# An antibody Fv against a DsrE/DsrF-like family protein

The binder covered a patch of helices and adjoining loops on its target, a DsrE/DsrF-like family protein.

Target: MKKLFIVLAFLLGSMTCFAQADYKVIFDITSKTPEAQQTLLRQLNGILKGAPDAQLEVAVYGDALDMVLKDKSTVAPALTELINNHKNVSFKVCGATMKRNNKNASELLPGVQVVPDAIYEIITKQREGWGYIKVAH

Starting Fv: VH: EVQLVESGGGLVQPGGSLRLSCAASGFTFSKYEMHWVRQAPGKGLEWVARINTEYGTTNYADSVKGRFTISADTSKNTAYLQMNSLRAEDTAVYYCARLRTSKRKPRLDYWGQGTLVTVSS VL: DIQMTQSPSSLSASVGDRVTITCRASQDVLNYLAWYQQKPGKAPKLLIYSADRLQSGVPSRFSGSGSGTDFTLTISSLQPEDFATYYCQQRFVTPMTFGQGTKVEIK

Structure prediction before any mutation:
Amino acid sequence: MKKLFIVLAFLLGSMTCFAQADYKVIFDITSKTPEAQQTLLRQLNGILKGAPDAQLEVAVYGDALDMVLKDKSTVAPALTELINNHKNVSFKVCGATMKRNNKNASELLPGVQVVPDAIYEIITKQREGWGYIKVAH
Amino acid sequence: EVQLVESGGGLVQPGGSLRLSCAASGFTFSKYEMHWVRQAPGKGLEWVARINTEYGTTNYADSVKGRFTISADTSKNTAYLQMNSLRAEDTAVYYCARLRTSKRKPRLDYWGQGTLVTVSS
Amino acid sequence: DIQMTQSPSSLSASVGDRVTITCRASQDVLNYLAWYQQKPGKAPKLLIYSADRLQSGVPSRFSGSGSGTDFTLTISSLQPEDFATYYCQQRFVTPMTFGQGTKVEIK
Repeated sequence: MKKLFIVLAFLLGSMTCFAQADYKVIFDITSKTPEAQQTLLRQLNGILKGAPDAQLEVAVYGDALDMVLKDKSTVAPALTELINNHKNVSFKVCGATMKRNNKNASELLPGVQVVPDAIYEIITKQREGWGYIKVAH
Repeated sequence: EVQLVESGGGLVQPGGSLRLSCAASGFTFSKYEMHWVRQAPGKGLEWVARINTEYGTTNYADSVKGRFTISADTSKNTAYLQMNSLRAEDTAVYYCARLRTSKRKPRLDYWGQGTLVTVSS
Repeated sequence: DIQMTQSPSSLSASVGDRVTITCRASQDVLNYLAWYQQKPGKAPKLLIYSADRLQSGVPSRFSGSGSGTDFTLTISSLQPEDFATYYCQQRFVTPMTFGQGTKVEIK
């Protein structure tokens, strides 16, 4: 761990990386933009490169629904490859979002899971000590 | 011995339709994606479409969306490309290629010989 | 869409020369990058996948390097059978775009 970054880690609320085995993160994505969806996949792959056993969950809701639909996702191959190759990666789409958009589970990419409410899922994971990352833009 | 054999190419007028076939043998078809890639005469390679043969997920290049439909019949180990509303710029050799979905590092490791589609009045 | 730009468009080299072809992605494609060789009238042949992994049956004089946006295909000692056009392809997002190709001519 670099001493030079202790100040930055302190400003971000956490110090020094020693072990990757406790890496538990829930990602929050609501954007329909390809750029945001690609950024998410780059972040997941980046974390897995350094911490292959990290527990990574993605909460998908709002306008991000298209990312996990069979007929609309432009990231389907990379997304399904992550799910197939990493048991510790999950994508969870908001059931309420699906209902508002008249989508059913058969329209989802394989391996995508449904939760009743994505916001509640995020809150629950934070109470369990998971880190939280909002996918910007 | 892996084989991919394309067929169904030919001469067609603008606005017409063709269906290409990619007959596969020598491997477990349901473990692969099938891809179509085309090459206009004297030009480079252009990715056209893919299908996951197990789950049916598909994607298309913008230049063919709404006009082309990729499909697969696992009972016949065959992928298809239905091409509607054909244009002169669709003139190309069409290749099919496979990609194994269950491997950690998927790759288009085998390509067919191609079938020529000519769209000309 | 992610554009893939190859350099050079063509080159001439002698047998035994070291040849380097570059490929630049307009956006980060991680290591989802492949290289293909295509001879006239033939289907493309996979050489390199995942940016730096050699496909089975491909001679070891071929190698790939790079990640993110900048990638290189190297032929360490050019042979007469290496006359071909070479393409890079990103497989990170659809459409899975190819570079425009690099034609290698043997002097």

All structures and binding effects described here were computed rather than measured. Binder residues carry H: (heavy chain) or L: (light chain) and are numbered sequentially along each chain; unprefixed residues belong to the target. Each candidate was made from the running best and compared with it.

## 1. L:Thr94 to Tyr

In CDR-L3, L:Thr94 hydrogen-bonded to the Thr74 backbone through both its backbone and its side chain, and rested against Pro77. The tyrosine candidate was predicted to bind far more weakly. It could not be placed reliably on the target, so its contacts were unknown.

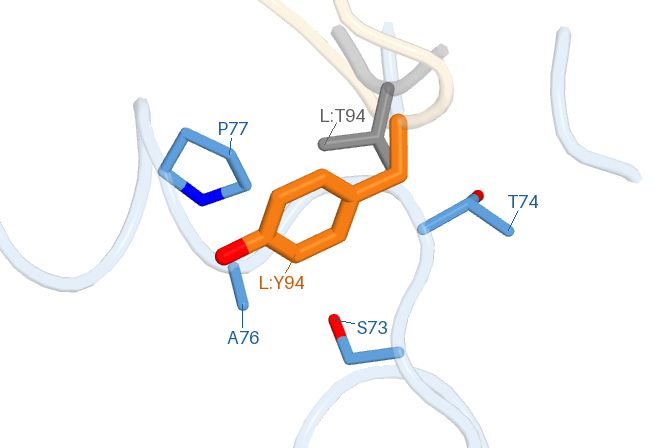
L:Thr94 to Tyr beside Thr74 and Pro77, with the old side chain gray, the new one orange and target residues blue. These views use one predicted model apiece and draw its polar contacts as dashes; the description keeps to bonds found in a majority of the models.

## 2. L:Tyr32 to Phe

L:Tyr32 in CDR-L1 lay against Glu81. The calculation strongly disfavored phenylalanine. No dependable binding geometry emerged, leaving the role of the removed hydroxyl unclear.

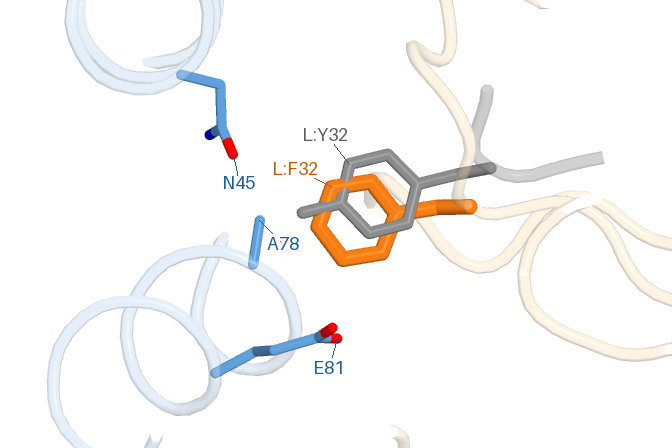
L:Tyr32 to Phe, with Asn45, Ala78 and Glu81.

## 3. H:Thr57 to Ser

H:Thr57 in CDR-H2 touched Lys70 in a target loop. Predicted binding improved with serine, and this candidate became the running best.

Serine kept the contact and added a hydrogen bond to the Lys70 backbone. Next door, H:Thr58 gained a backbone-to-backbone hydrogen bond with Lys70 and a hydrogen bond to Asp71. Removing threonine's methyl group probably let CDR-H2 settle against the loop.

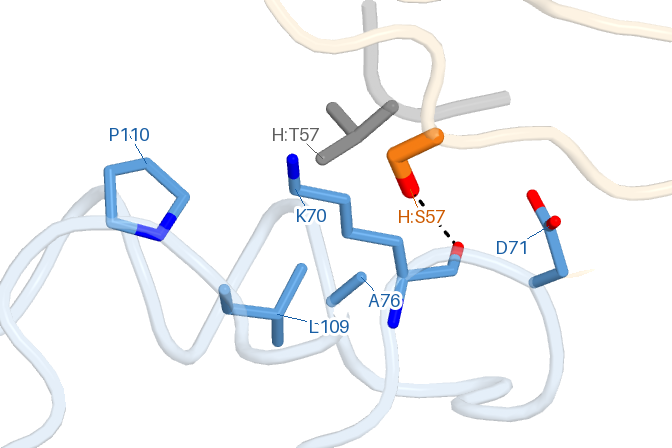
H:Thr57 to Ser, near Lys70 and Asp71.

## 4. L:Thr94 to Tyr

With H:Ser57 in place, L:Thr94 still held the Thr74 backbone through its own backbone and hydroxyl. Tyrosine was far inferior by the score.

It preserved the backbone pairing and touched Pro77, but the side-chain hydrogen bond disappeared, as did bonds from H:Tyr55 and H:Ser57 to Lys70. Tyrosine's hydroxyl likely sat too far from the main chain to replace threonine's.

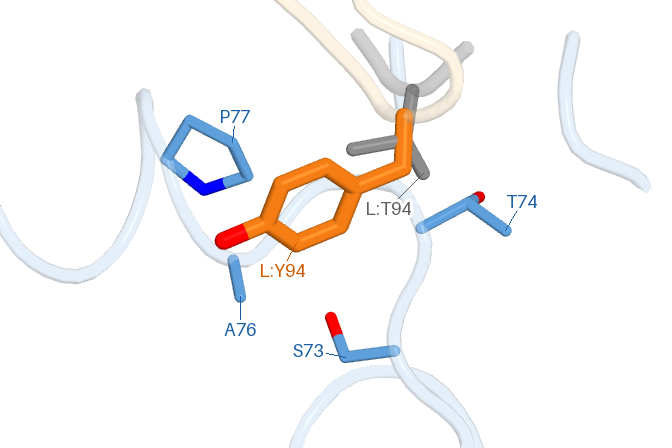
L:Thr94 to Tyr, with Ser73, Thr74 and Pro77.

## 5. L:Arg91 to Gly

L:Arg91 in CDR-L3 formed a salt bridge with Glu81. The edit was expected to reduce affinity sharply.

Glycine only grazed Pro77. Glu81 found other partners, a salt bridge with H:Lys105 and a hydrogen bond with L:Tyr32, while CDR-H2 lost contacts with Lys70 and Pro77. The substitutes apparently could not replace a well-positioned arginine, and glycine may also have loosened CDR-L3.

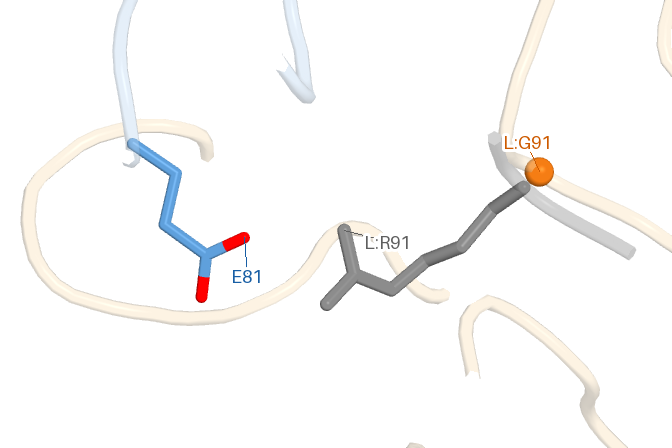
L:Arg91 to Gly, shown with Glu81.

## 6. H:Ser102 to Gly

H:Ser102 in CDR-H3 had no persistent contact with the target. Predicted binding was essentially unchanged, and the edit was not kept.

Glycine brushed Asn84 and Asn85, and H:Lys103 came to rest on Asn84. These contacts were probably too peripheral to matter.

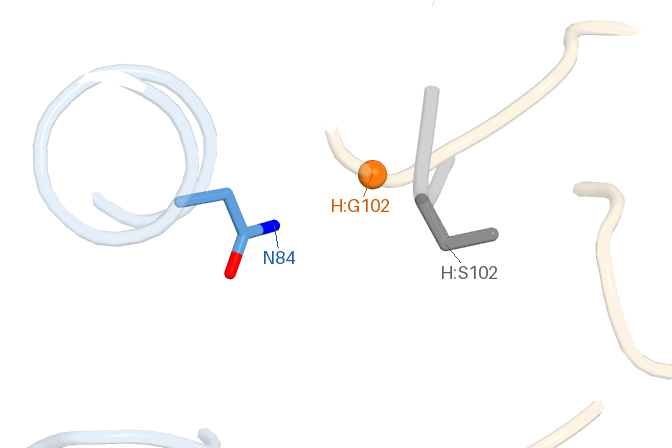
H:Ser102 to Gly, shown with Asn84.

## 7. H:Tyr55 to Arg

H:Tyr55 in CDR-H2 lay against Lys70 and Pro110, and its backbone hydrogen-bonded to Lys70. With arginine, predicted binding was greatly reduced.

The backbone bond and Pro110 contact survived, but packing against Lys70 was lost, along with the bonds from H:Ser57 and H:Thr58 to that residue. A flexible, positive side chain was probably a poor replacement for a ring beside a lysine.

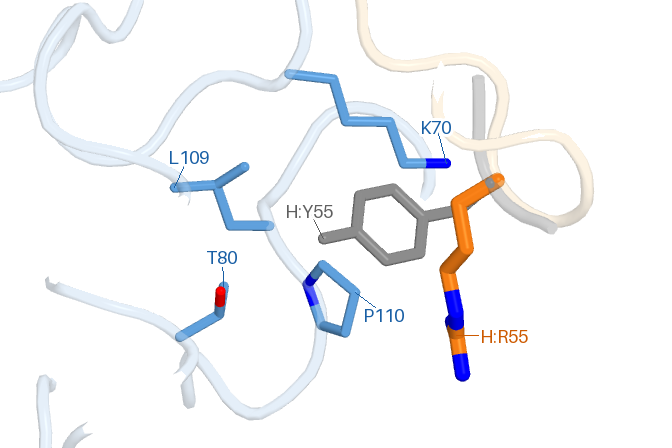
H:Tyr55 to Arg, near Lys70 and Pro110.

## 8. H:Ser57 to Leu

H:Ser57 touched Lys70 and hydrogen-bonded to its backbone. Leucine was heavily disfavored by the calculation.

It reached Lys70, Leu109 and Pro110, but lacked serine's hydrogen bond, and H:Thr58 lost its bonds to Lys70 and Asp71. The bulk seemed to prop CDR-H2 away from the loop, at a cost that added hydrophobic contact did not repay.

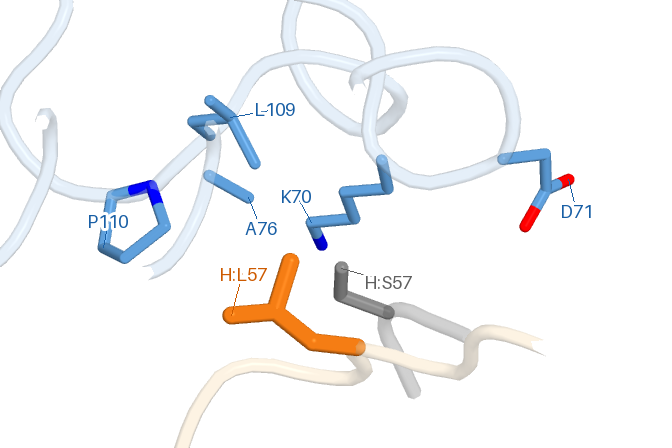
H:Ser57 to Leu, with Lys70, Asp71, Leu109 and Pro110.

## 9. L:Tyr32 to Phe

In the running best, L:Tyr32 leaned on Ala78 as well as Glu81. This candidate was predicted to bind much more weakly.

Phenylalanine kept both contacts, yet H:Arg50 left Pro77, and hydrogen bonds from H:Ser57 to Lys70 and H:Thr58 to Asp71 vanished. The local contacts did not explain the result; the hydroxyl may have helped orient the Fv as a whole.

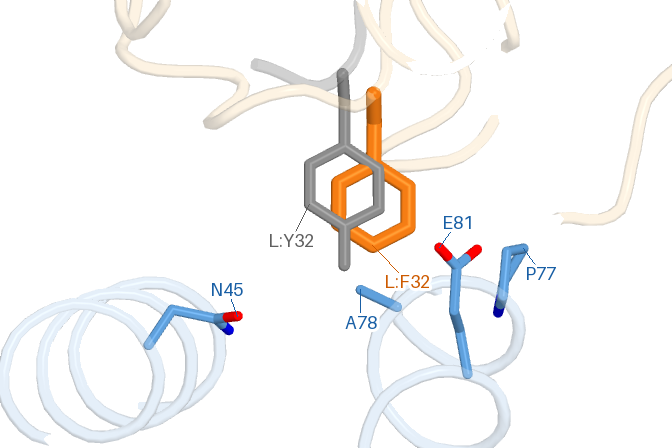
L:Tyr32 to Phe, near Pro77, Ala78 and Glu81.

## 10. H:Tyr55 to Phe

The H:Tyr55 ring contacted Lys70 and Pro110. Removing its hydroxyl was expected to reduce affinity.

Phenylalanine retained the Pro110 contact and the backbone bond to Lys70, but no longer packed against that lysine. The penalty was smaller than with arginine, suggesting that ring and hydroxyl both contributed.

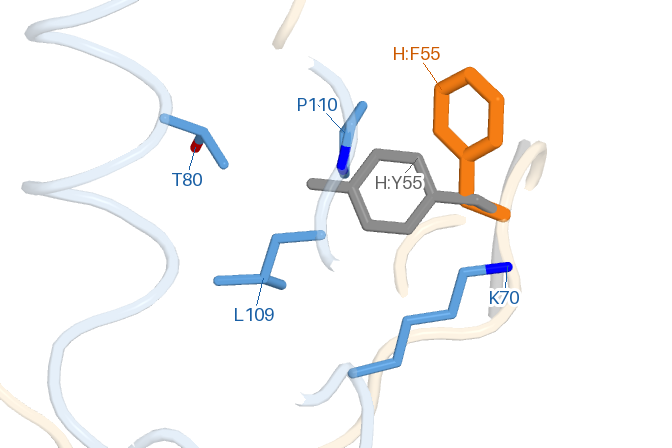
H:Tyr55 to Phe, with Lys70, Leu109 and Pro110.

## 11. L:Leu30 to Gly

L:Leu30 in CDR-L1 covered the helical residues Arg42 and Asn45. By the score, glycine was inferior.

It made no lasting target contact, and L:Tyr32 slipped off Glu81. Leucine probably both buried part of the helix and steadied the nearby tyrosine.

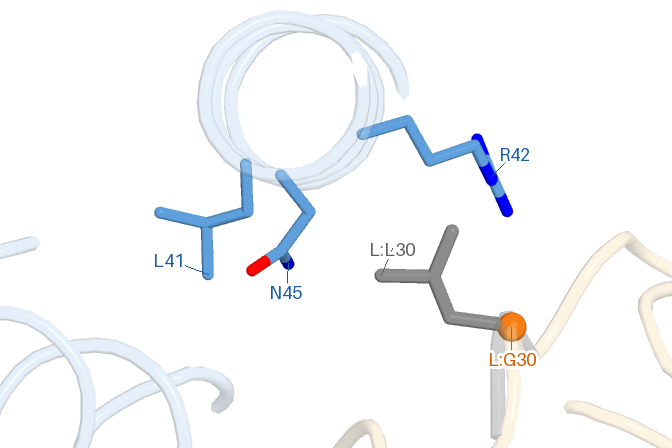
L:Leu30 to Gly, beside Leu41, Arg42 and Asn45.

## 12. H:Ser57 to Gly

H:Ser57 sat against Lys70, its hydroxyl bonded to that residue's backbone. The glycine candidate was predicted to bind more tightly and became the running best.

Glycine only skimmed Lys70 and Asp71, and H:Thr58 lost its backbone pairing with Lys70, but H:Tyr55 now reached Leu109. Across leucine, threonine, serine and glycine, the calculation favored the smaller residue, so room seemed more valuable here than serine's hydrogen bond.

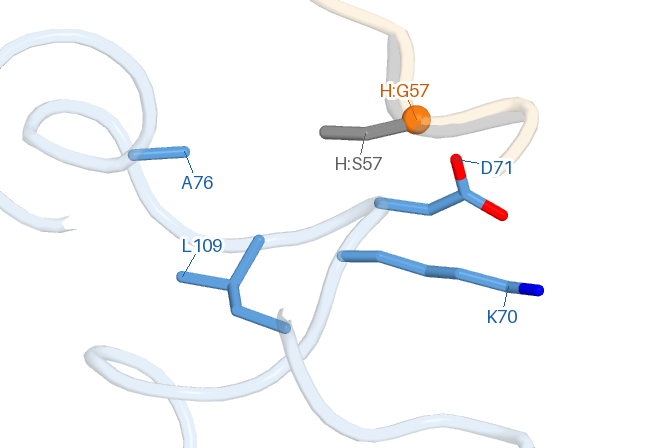
H:Ser57 to Gly, with Lys70, Asp71 and Leu109.

## 13. H:Thr58 to Glu

H:Thr58 in CDR-H2 hydrogen-bonded to Asp71 through both backbone and side chain. The calculation disfavored glutamate.

Only the backbone bond remained, and the new carboxylate lay close to that of Asp71. Trading a hydrogen bond for charge repulsion was the likely cause.

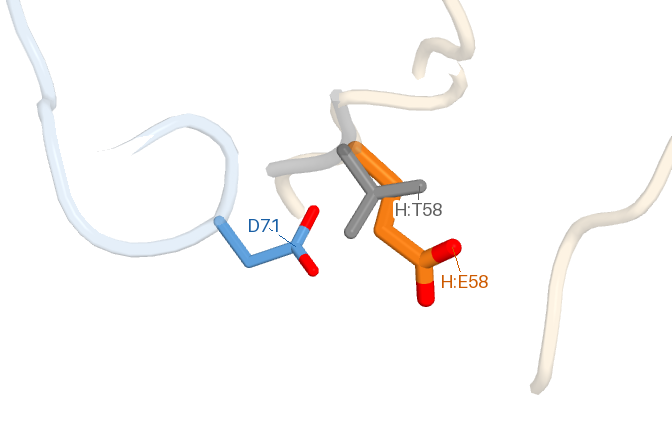
H:Thr58 to Glu, beside Asp71.

## 14. H:Tyr55 to Ile

H:Tyr55 now spanned Lys70, Leu109 and Pro110, with its backbone bonded to Lys70. Isoleucine reduced predicted binding by a wide margin.

It kept the Lys70 and Pro110 interactions but missed Leu109. A shorter, branched side chain probably could not cover this patch as a flat ring did, consistent with phenylalanine's milder penalty in the earlier background.

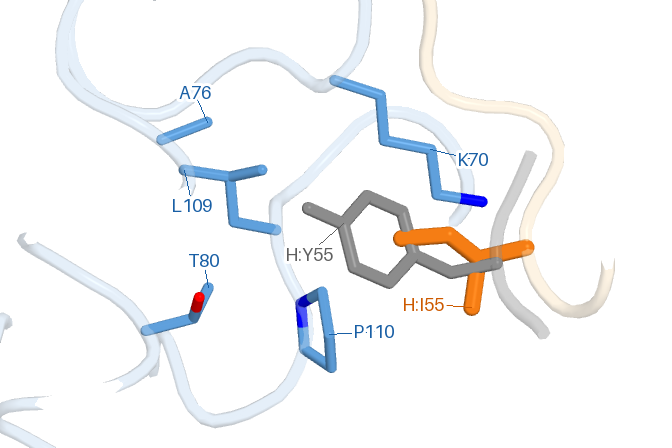
H:Tyr55 to Ile, near Lys70, Leu109 and Pro110.

## The overall best

Candidate 12 was the best design, far superior to the start by the score, and its interface was predicted with confidence. Its only net edit was H:Thr57 to Gly, reached by way of serine.

Final Fv: VH: EVQLVESGGGLVQPGGSLRLSCAASGFTFSKYEMHWVRQAPGKGLEWVARINTEYGGTNYADSVKGRFTISADTSKNTAYLQMNSLRAEDTAVYYCARLRTSKRKPRLDYWGQGTLVTVSS VL: DIQMTQSPSSLSASVGDRVTITCRASQDVLNYLAWYQQKPGKAPKLLIYSADRLQSGVPSRFSGSGSGTDFTLTISSLQPEDFATYYCQQRFVTPMTFGQGTKVEIK

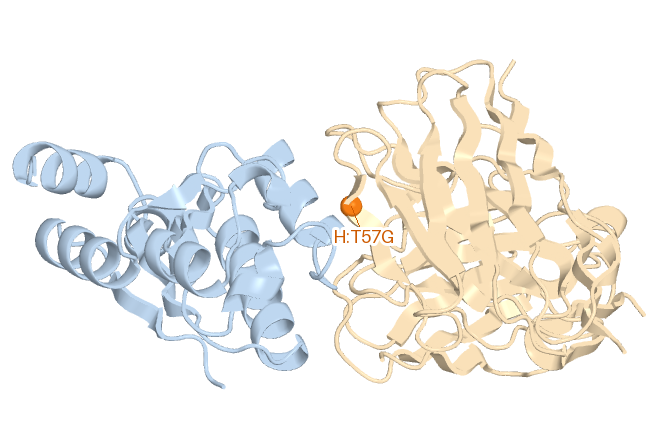
The final complex, with the target pale blue, the binder pale orange and the site of H:Thr57 to Gly marked by orange spheres.

## What this target wants from a binder

Against the loops bearing Lys70, Asp71, Leu109 and Pro110, the predictions favored tyrosine at H:55, the smallest possible residue at H:57, and threonine, a neutral hydrogen-bond donor, at H:58.

In the light chain, they favored the positive L:Arg91 opposite Glu81, the short hydroxyl side chain of L:Thr94 at the Thr74 backbone, L:Tyr32 with its hydroxyl intact, and the hydrophobic L:Leu30 over Arg42 and Asn45. L:Phe92 also covered Gln38, Leu41, Arg42 and Ala78, while H:Arg50 and L:Met96 met Pro77, though no edit tested these positions.

The predictions argued against bulk at H:57 or L:94, a negative charge beside Asp71, replacing either tyrosine, and trimming L:Arg91 or L:Leu30 to glycine. They favored a smaller side chain where it appeared to let neighboring residues fit the target better.